# Antibody Fv mutants against a DUF6894 family protein

The target was a DUF6894 family protein from an unclassified Paracoccus.

Target sequence: MPRYFFDIDDGTRLIEDDTGLDLPDSQSARRMAIAVLPPIARDVMPNGDRQCVSVLVRDARDAPVFRARLELVAEWLDRSAA

Starting Fv, with heavy (HC) and light (LC) chains each numbered sequentially: VH: EVQLVQSGPELKKPGASVKVSCKASGYTFTDYYMNWVRQAPGQGLEWMGWIDTKTGETTYADDFKGRFVFSLDTSVSTAYLQISSLKAEDTAVYYCERTPTPTNWGQGTLVTVSS VL: DIQVTQSPSSLSASVGDRVTITCITSTDELVYLNWYQQKPGKVPKLLISGATRLKPGVPSRFSGSGSGTDFTLTISSLQPEDVATYYCLQTTSDGSTFGQGTKVEIK

Computed backbone of the complex, before any changes:
Amino acid sequence: MPRYFFDIDDGTRLIEDDTGLDLPDSQSARRMAIAVLPPIARDVMPNGDRQCVSVLVRDARDAPVFRARLELVAEWLDRSAA
Amino acid sequence: EVQLVQSGPELKKPGASVKVSCKASGYTFTDYYMNWVRQAPGQGLEWMGWIDTKTGETTYADDFKGRFVFSLDTSVSTAYLQISSLKAEDTAVYYCERTPTPTNWGQGTLVTVSS
Amino acid sequence: DIQVTQSPSSLSASVGDRVTITCITSTDELVYLNWYQQKPGKVPKLLISGATRLKPGVPSRFSGSGSGTDFTLTISSLQPEDVATYYCLQTTSDGSTFGQGTKVEIK
């Protein structure tokens, strides 16, 4: 099974994955990457009106394979209400 | 501790062959690709290619398709670079490098080709 | 077919100067870019991974930026120990390519 590495960036720190996970194919890595974003967002959001959590999937060649992100954007529509 | 220890320097004549070894320790050898990098005297780094340590599948950069062969002995966690039909321009330091991050480099092996 | 253009090929600067080295890649698709430092007679040392991640033990005066095809290594205040040759390494699914290198000297 190919090994994939999942680097997480929550907007304040980047955690490079030094361990990796054996998965059958790149579609499995894509599904895993997408699936980890909501729990991370729950744990680190909200923190301000603009925040992003992203994942970069690399394979054992150190080649990027896939990336995904969740972005929170909040804004006042009436600036005097702020 | 991750270590990549390469074989010692080689002095060869044109037309000969050389086999450089790179012995890995401190990690699971088959979890990481092995890269080979050349640096001719006074020159920059050149990526030669990589080998998948699980399958033995190789990829060579265009300039290294032909006389350069990567191989493995996984029973002793060792990668090999073989260069056949040596030419004077093959004189260089050859490095092995483990990927992905964190990366580690072997100490380099000087191959000198002179008549 | 993958190409990396690194500039400048050499530079000379004073201690304390801001130094900028650039790499331009031939593709804007998924690129993983690393920066290496190599001092004479030494093996290359990884400074920055993934364009922006400073590696442990690397001084904070080093930083990386960029995305797509344009990438930059910056030394905010050049020090005597920063005399070295610097290389970018672009990695894609097709292979890796080093930039030509930038030799940094103190004038």

Every structure and binding outcome described here was computed, and none was measured.

## The light-chain loops and CDR-H3

The first mutant was LC K55R, in CDR-L2. The original Lys55 had no assignable contacts, since the starting design could not be placed reliably on the target. The mutant was a better predicted binder and became the baseline. Arg55 formed a salt bridge with target Glu16. Lysine carries the same charge, so the gain probably came from arginine's longer reach and broad, hydrogen-bonding guanidinium group.

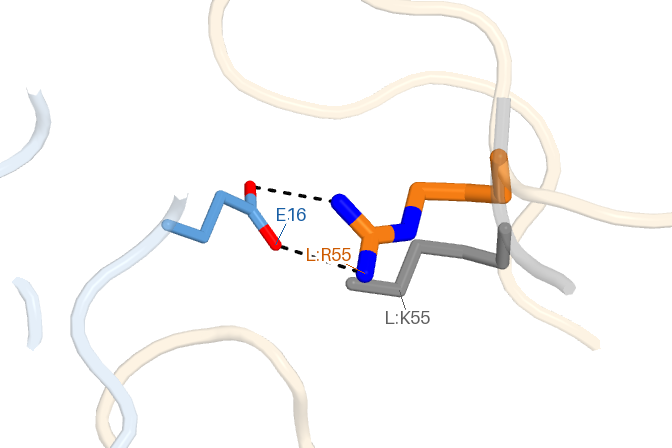
LC K55R beside target Glu16, with the old side chain in gray, the new one in orange and target residues in blue. Throughout, dashed lines are the polar contacts of just the one model drawn; the discussion ignores those that don't recur across predictions.

LC L30F + LC T92N changed a CDR-L1 leucine that rested against target Pro64 and a CDR-L3 threonine that grazed Ala63. The pair was expected to be a stronger binder and was carried forward. Phe30 spread across target Leu56, Pro64 and Arg67, while Asn92 brushed Ala63 and Pro64. The larger ring plausibly covered this mostly nonpolar patch better, though neither mutation was tested alone.

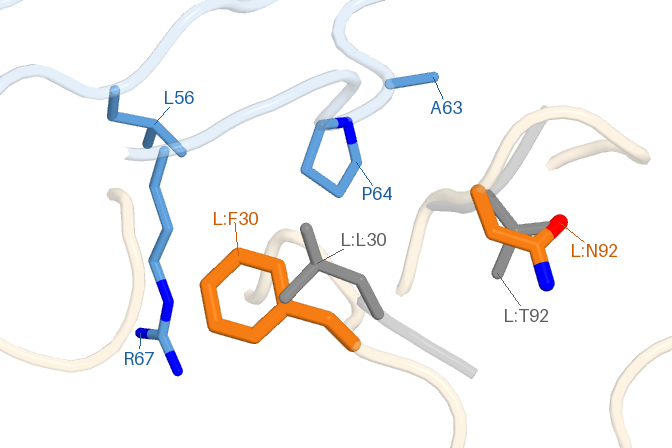
LC L30F + LC T92N, with target Leu56, Ala63, Pro64 and Arg67.

Next came HC T99P + LC S93E + LC G95P. In CDR-H3, Thr99 had hydrogen-bonded to the backbone of target Ala60 and leaned on Asp62. In CDR-L3, the Ser93 backbone had bonded to target Arg61, and Gly95 had no persistent contact. This mutant was a far better predicted binder and became the baseline.

The new residues touched little: Pro99 skimmed target Ala60 and Arg61, Glu93 skimmed Arg61, and Pro95 stayed clear. Elsewhere, hydrogen bonds appeared from the HC Asp31 backbone to target Arg3 and from LC Thr91 to the Asp62 backbone, and LC Asn92 settled against Pro64. The prolines may have stiffened their loops in a useful shape, but credit could not be divided among the mutations.

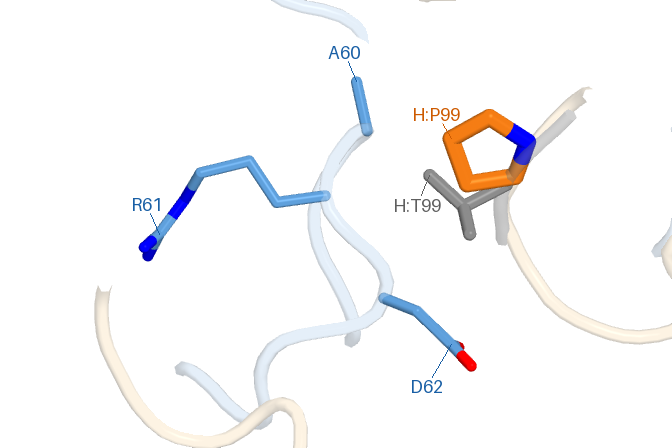
HC T99P, with target Ala60, Arg61 and Asp62.

LC Y32K replaced a CDR-L1 tyrosine that lay against target Leu56, Arg58, Asp62 and Pro64. The result was expected to be a much weaker binder. Lys32 gained a salt bridge with Asp62, but lost Leu56 and brought a positive charge close to Arg58. The new ion pair apparently could not make up for that repulsion and the missing ring.

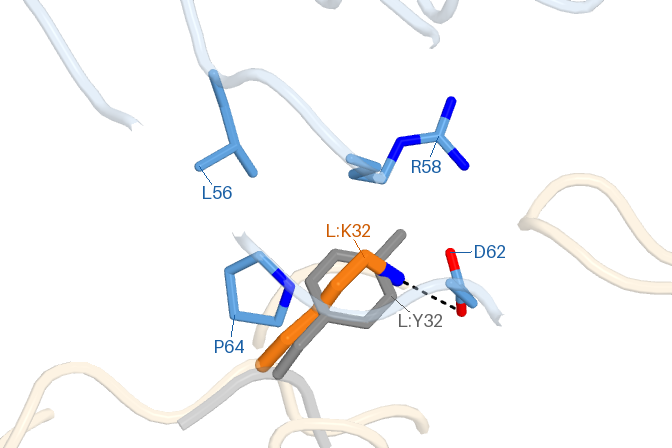
LC Y32K among target Leu56, Arg58, Asp62 and Pro64.

In LC N92V + LC D94Y, the outgoing CDR-L3 residues were an asparagine set against target Pro64 and an aspartate salt-bridged to Arg61. A far poorer predicted binder resulted, with no reliable placement on the target. Removing the charge partner of Arg61 was a plausible cause, although Val92 could also have contributed.

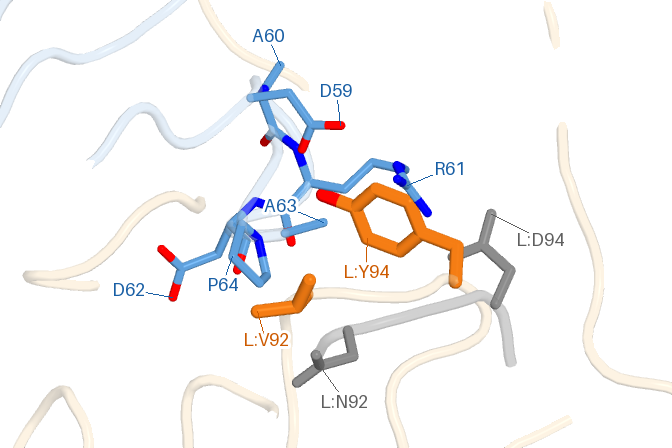
LC N92V + LC D94Y overlaid on the baseline's pose, with target Asp59, Ala60, Arg61, Asp62, Ala63 and Pro64.

HC Y32I + LC N92R again altered the asparagine beside target Pro64, along with a CDR-H1 tyrosine that contacted Phe5 and hydrogen-bonded to the Asp18 backbone. This mutant was expected to be a much weaker binder, and its binding mode was unresolved. Isoleucine could not supply the tyrosine's ring or hydroxyl, and arginine may have suited the surroundings of Pro64 poorly.

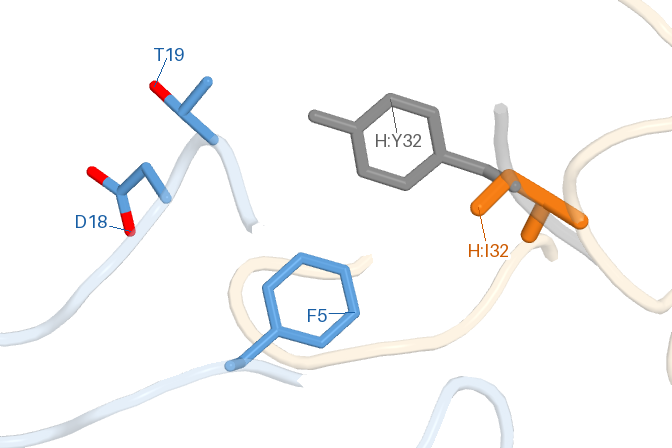
HC Y32I, with target Phe5, Asp18 and Thr19.

## CDR-H3, CDR-L2 and the target's charged surface

HC P100R + LC R53Y replaced a CDR-H3 proline nestled against target Phe5 and Asp62, and a CDR-L2 arginine. That arginine had touched target Leu14 and formed salt bridges with Asp7 and Glu16, while sitting near the like-charged Arg58. The combination was a far poorer predicted binder and gave no dependable pose from which to read contacts.

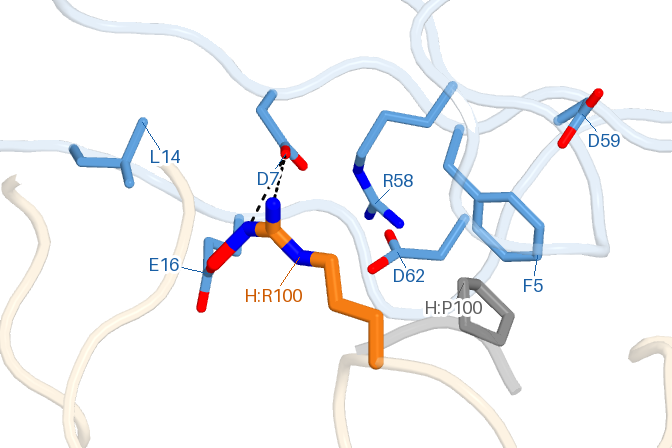
HC P100R, with target Phe5, Asp7, Leu14, Glu16, Arg58, Asp59 and Asp62.

LC R53Y was then made alone, removing the same bridges to target Asp7 and Glu16. It was about as good a predicted binder as the baseline, which stayed in place. Tyr53 kept the Leu14 contact, and HC Pro102 came against Glu16. Relief from repulsion by Arg58 may have offset the lost bridges. The HC Asp31 backbone bond to target Arg3 also vanished, so it did not seem essential.

This result pointed to HC P100R as the main liability in the preceding pair, perhaps because a long cation fitted badly where a compact ring had met target Phe5.

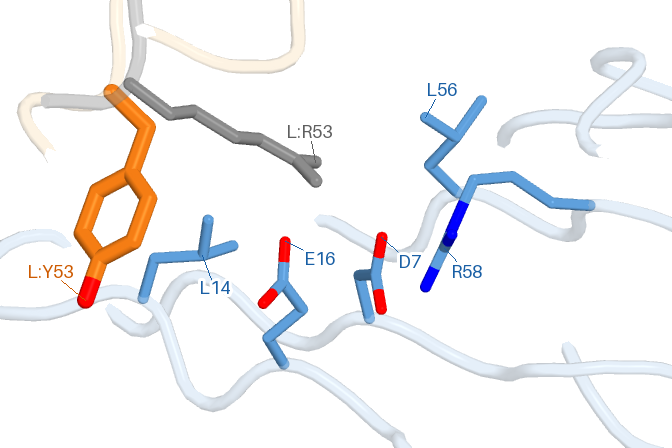
LC R53Y, with target Asp7, Leu14, Glu16, Leu56 and Arg58.

HC P99M exchanged the proline that only skimmed target Ala60 and Arg61. The mutant was expected to be a weaker binder, even though Met99 made a firmer contact, with Asp62. This suggested that proline mattered more for shaping CDR-H3 than for touching the target.

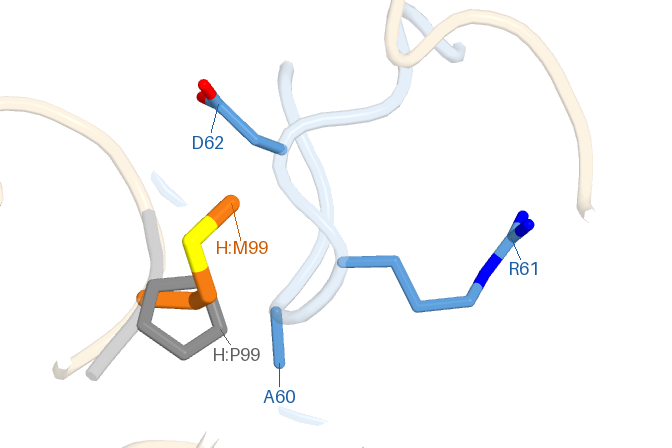
HC P99M beside target Ala60, Arg61 and Asp62.

With LC R55Q, the arginine salt-bridged to target Glu16 became a neutral amide. That made for a far poorer predicted binder. Gln55 still hydrogen-bonded to Glu16, but evidently this was no substitute for an ion pair. Together with the original lysine, it suggested that the site needed both arginine's charge and its geometry.

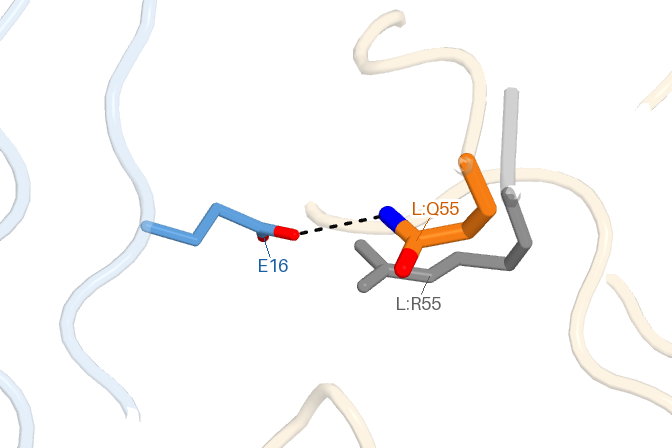
LC R55Q beside target Glu16.

## CDR-H1 and CDR-L1

HC Y32L + LC F30L + LC R53H changed the tyrosine at target Phe5 and Asp18, the phenylalanine over Leu56, Pro64 and Arg67, and the arginine bridging Asp7 and Glu16. The mutant was expected to be a much weaker binder. HC Leu32 only grazed target Phe5 and Ala60, and LC Leu30 held no lasting contact. LC His53 touched Leu14 and hydrogen-bonded to Glu16, while HC Lys54 lost its salt bridge to target Asp22. Losing aromatic coverage on both chains was a likely cause, though the effects were not separated.

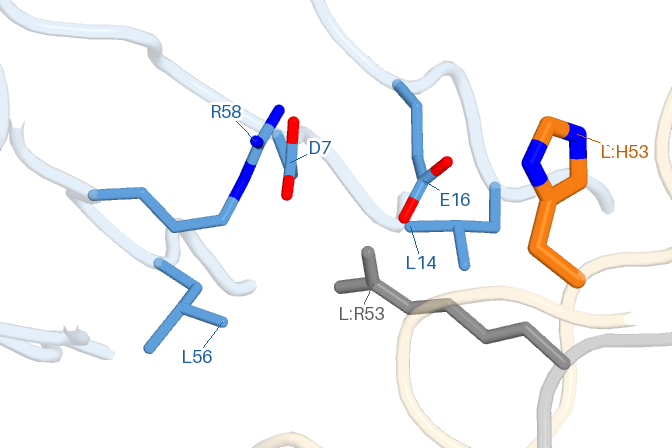
LC R53H, with target Asp7, Leu14, Glu16, Leu56 and Arg58.

HC Y32N tested the tyrosine at target Phe5 and the Asp18 backbone on its own. It yielded a poorer predicted binder. Asn32 made no sustained contact with the target, presumably being too short to put its polar group where the hydroxyl had been.

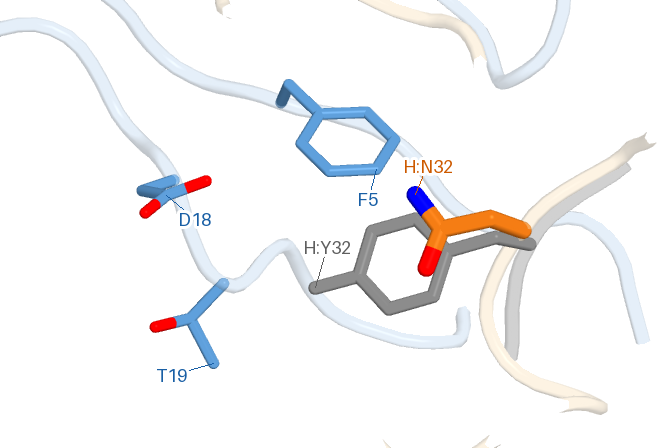
HC Y32N, with target Phe5, Asp18 and Thr19.

HC Y32W + LC Y32F kept both positions aromatic. The HC tyrosine had engaged target Phe5 and Asp18, and the LC tyrosine Leu56, Arg58, Asp62 and Pro64. A weaker binder was expected from this pair. LC Phe32 retained all those neighbors, whereas HC Trp32 kept Phe5 but lost the bond to Asp18. That bond was the most visible explanation, although a role for the LC hydroxyl could not be excluded.

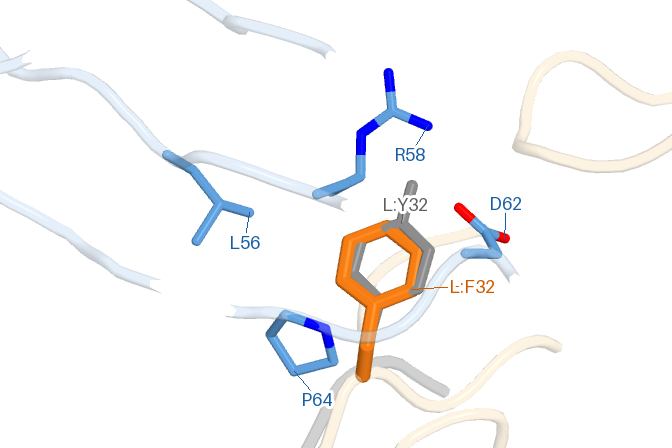
LC Y32F among target Leu56, Arg58, Asp62 and Pro64.

## The heavy-chain loops and their neighbors

HC T101S removed a methyl group from a CDR-H3 threonine that bonded to target Arg58 and Asp62 through its backbone, and to Asp62 through its side chain. The mutant was a poorer predicted binder. Ser101 made the same hydrogen bonds, so the contacts did not explain the decline. Threonine's branching may have helped hold the loop in position.

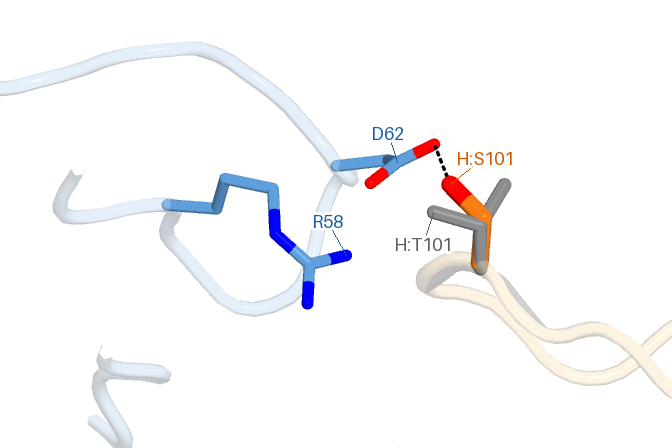
HC T101S, with target Arg58 and Asp62.

HC D31Y + HC T101S combined that change at target Arg58 and Asp62 with one in CDR-H1. Asp31 had held target Arg3 through a salt bridge, close packing and a backbone hydrogen bond, despite lying near the like-charged Asp22. This mutant was expected to be a much weaker binder. Ser101 again kept its bonds, but Tyr31 merely rested against Arg3. The drop exceeded that of T101S alone, which implicated D31Y and probably the lost salt bridge.

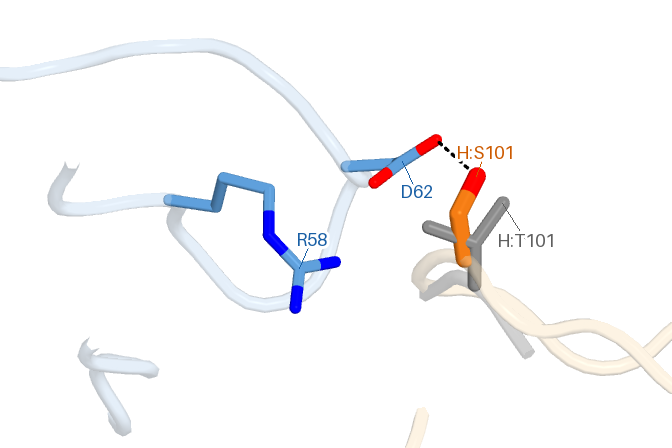
HC T101S in the mutant also carrying HC D31Y, with target Arg58 and Asp62.

HC D31L + LC R55N replaced the charge partners of target Arg3 and Glu16 together. The outcome was a far poorer predicted binder that could not be positioned with confidence. Neither new side chain could form a salt bridge, which fitted the earlier losses at both positions, although their shares were unknown.

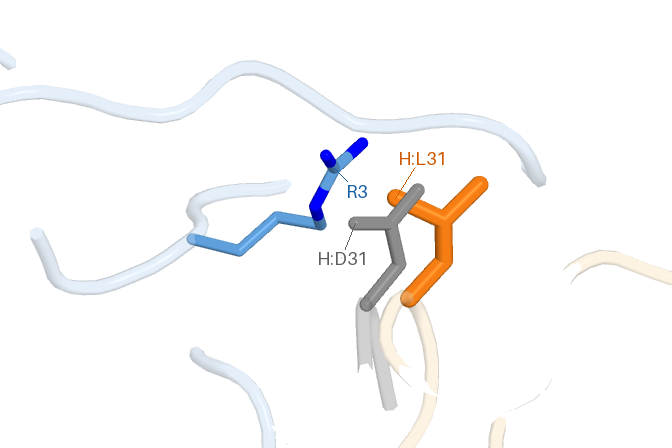
HC D31L overlaid on the baseline's pose, with target Arg3.

HC Y32L was next made alone, at the tyrosine contacting target Phe5 and the Asp18 backbone. It was expected to be a weaker binder. Leu32 just brushed Phe5, the Asp18 bond was gone, and HC Lys54 again lost its bridge to target Asp22. Hydrophobicity alone did not seem to suffice here. The milder decline than in HC Y32L + LC F30L + LC R53H implied that the LC mutations had added to that loss.

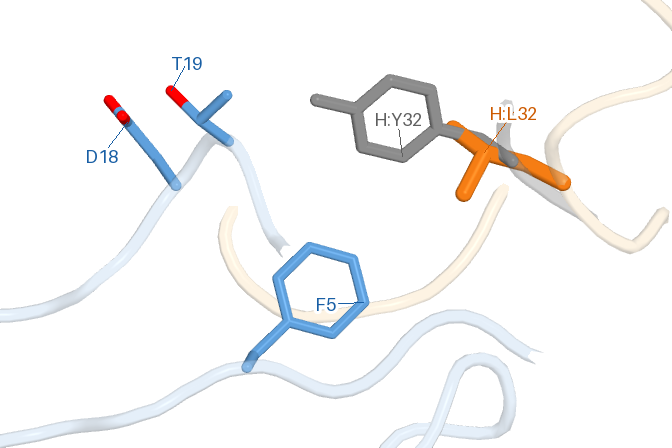
HC Y32L, with target Phe5, Asp18 and Thr19.

HC P99V put a small branched residue in place of the proline that lightly touched target Ala60 and Arg61. It was a poorer predicted binder. Val99 grazed Ala60, and HC Pro100 gained a contact there. As with methionine, the likely cost was the loss of proline's constraint on the backbone.

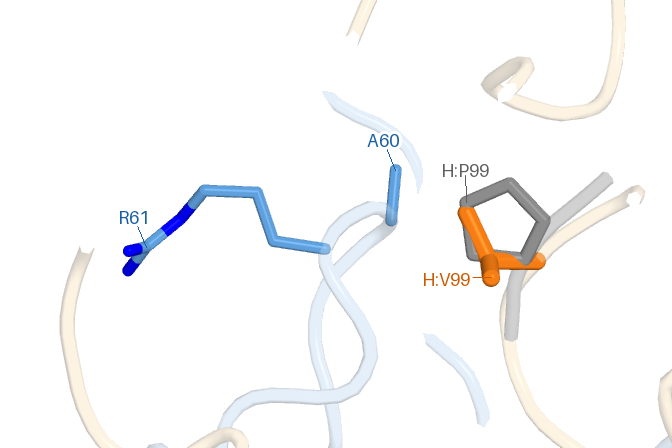
HC P99V beside target Ala60 and Arg61.

## What the predictions favored at this interface

The best design carried HC T99P + LC L30F + LC K55R + LC T92N + LC S93E + LC G95P. It was a far better predicted binder than the start, with a moderately confident modelled interface.

Final sequence: VH: EVQLVQSGPELKKPGASVKVSCKASGYTFTDYYMNWVRQAPGQGLEWMGWIDTKTGETTYADDFKGRFVFSLDTSVSTAYLQISSLKAEDTAVYYCERPPTPTNWGQGTLVTVSS VL: DIQVTQSPSSLSASVGDRVTITCITSTDEFVYLNWYQQKPGKVPKLLISGATRLRPGVPSRFSGSGSGTDFTLTISSLQPEDVATYYCLQTNEDPSTFGQGTKVEIK

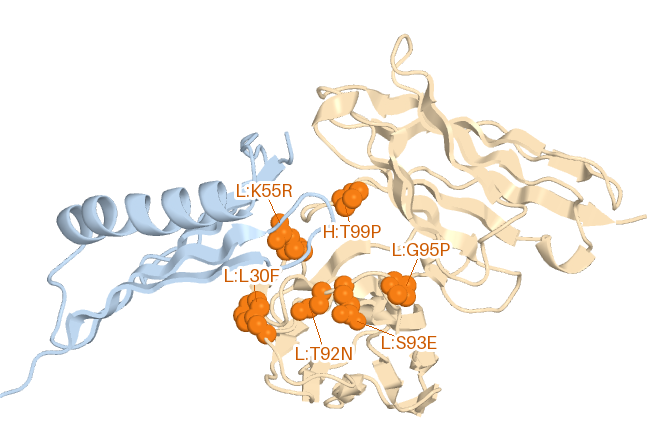
The final complex, with the target in pale blue, the binder in pale orange and side chains that differ from the start as orange spheres.

The predictions favored matched charges: arginine at LC 55 for target Glu16, aspartate at HC 31 for Arg3 and, less certainly, aspartate at LC 94 for Arg61. The salt bridges of LC Arg53 were dispensable when tyrosine took its place.

They also favored aromatic rings at LC 30 and LC 32 over the patch around target Leu56 and Pro64. At HC 32, tyrosine was preferred, reaching both target Phe5 and the Asp18 backbone. In CDR-H3, the preferred run was Pro99, Pro100 and Thr101, which appeared to hold the loop against target Phe5, Arg58 and Asp62.

The changes to avoid were neutral replacements for the partners of target Glu16 and Arg3, cations at LC 32 or HC 100, and smaller side chains at the aromatic positions. Loosening CDR-H3 was also disfavored, even when its contacts were kept or extended.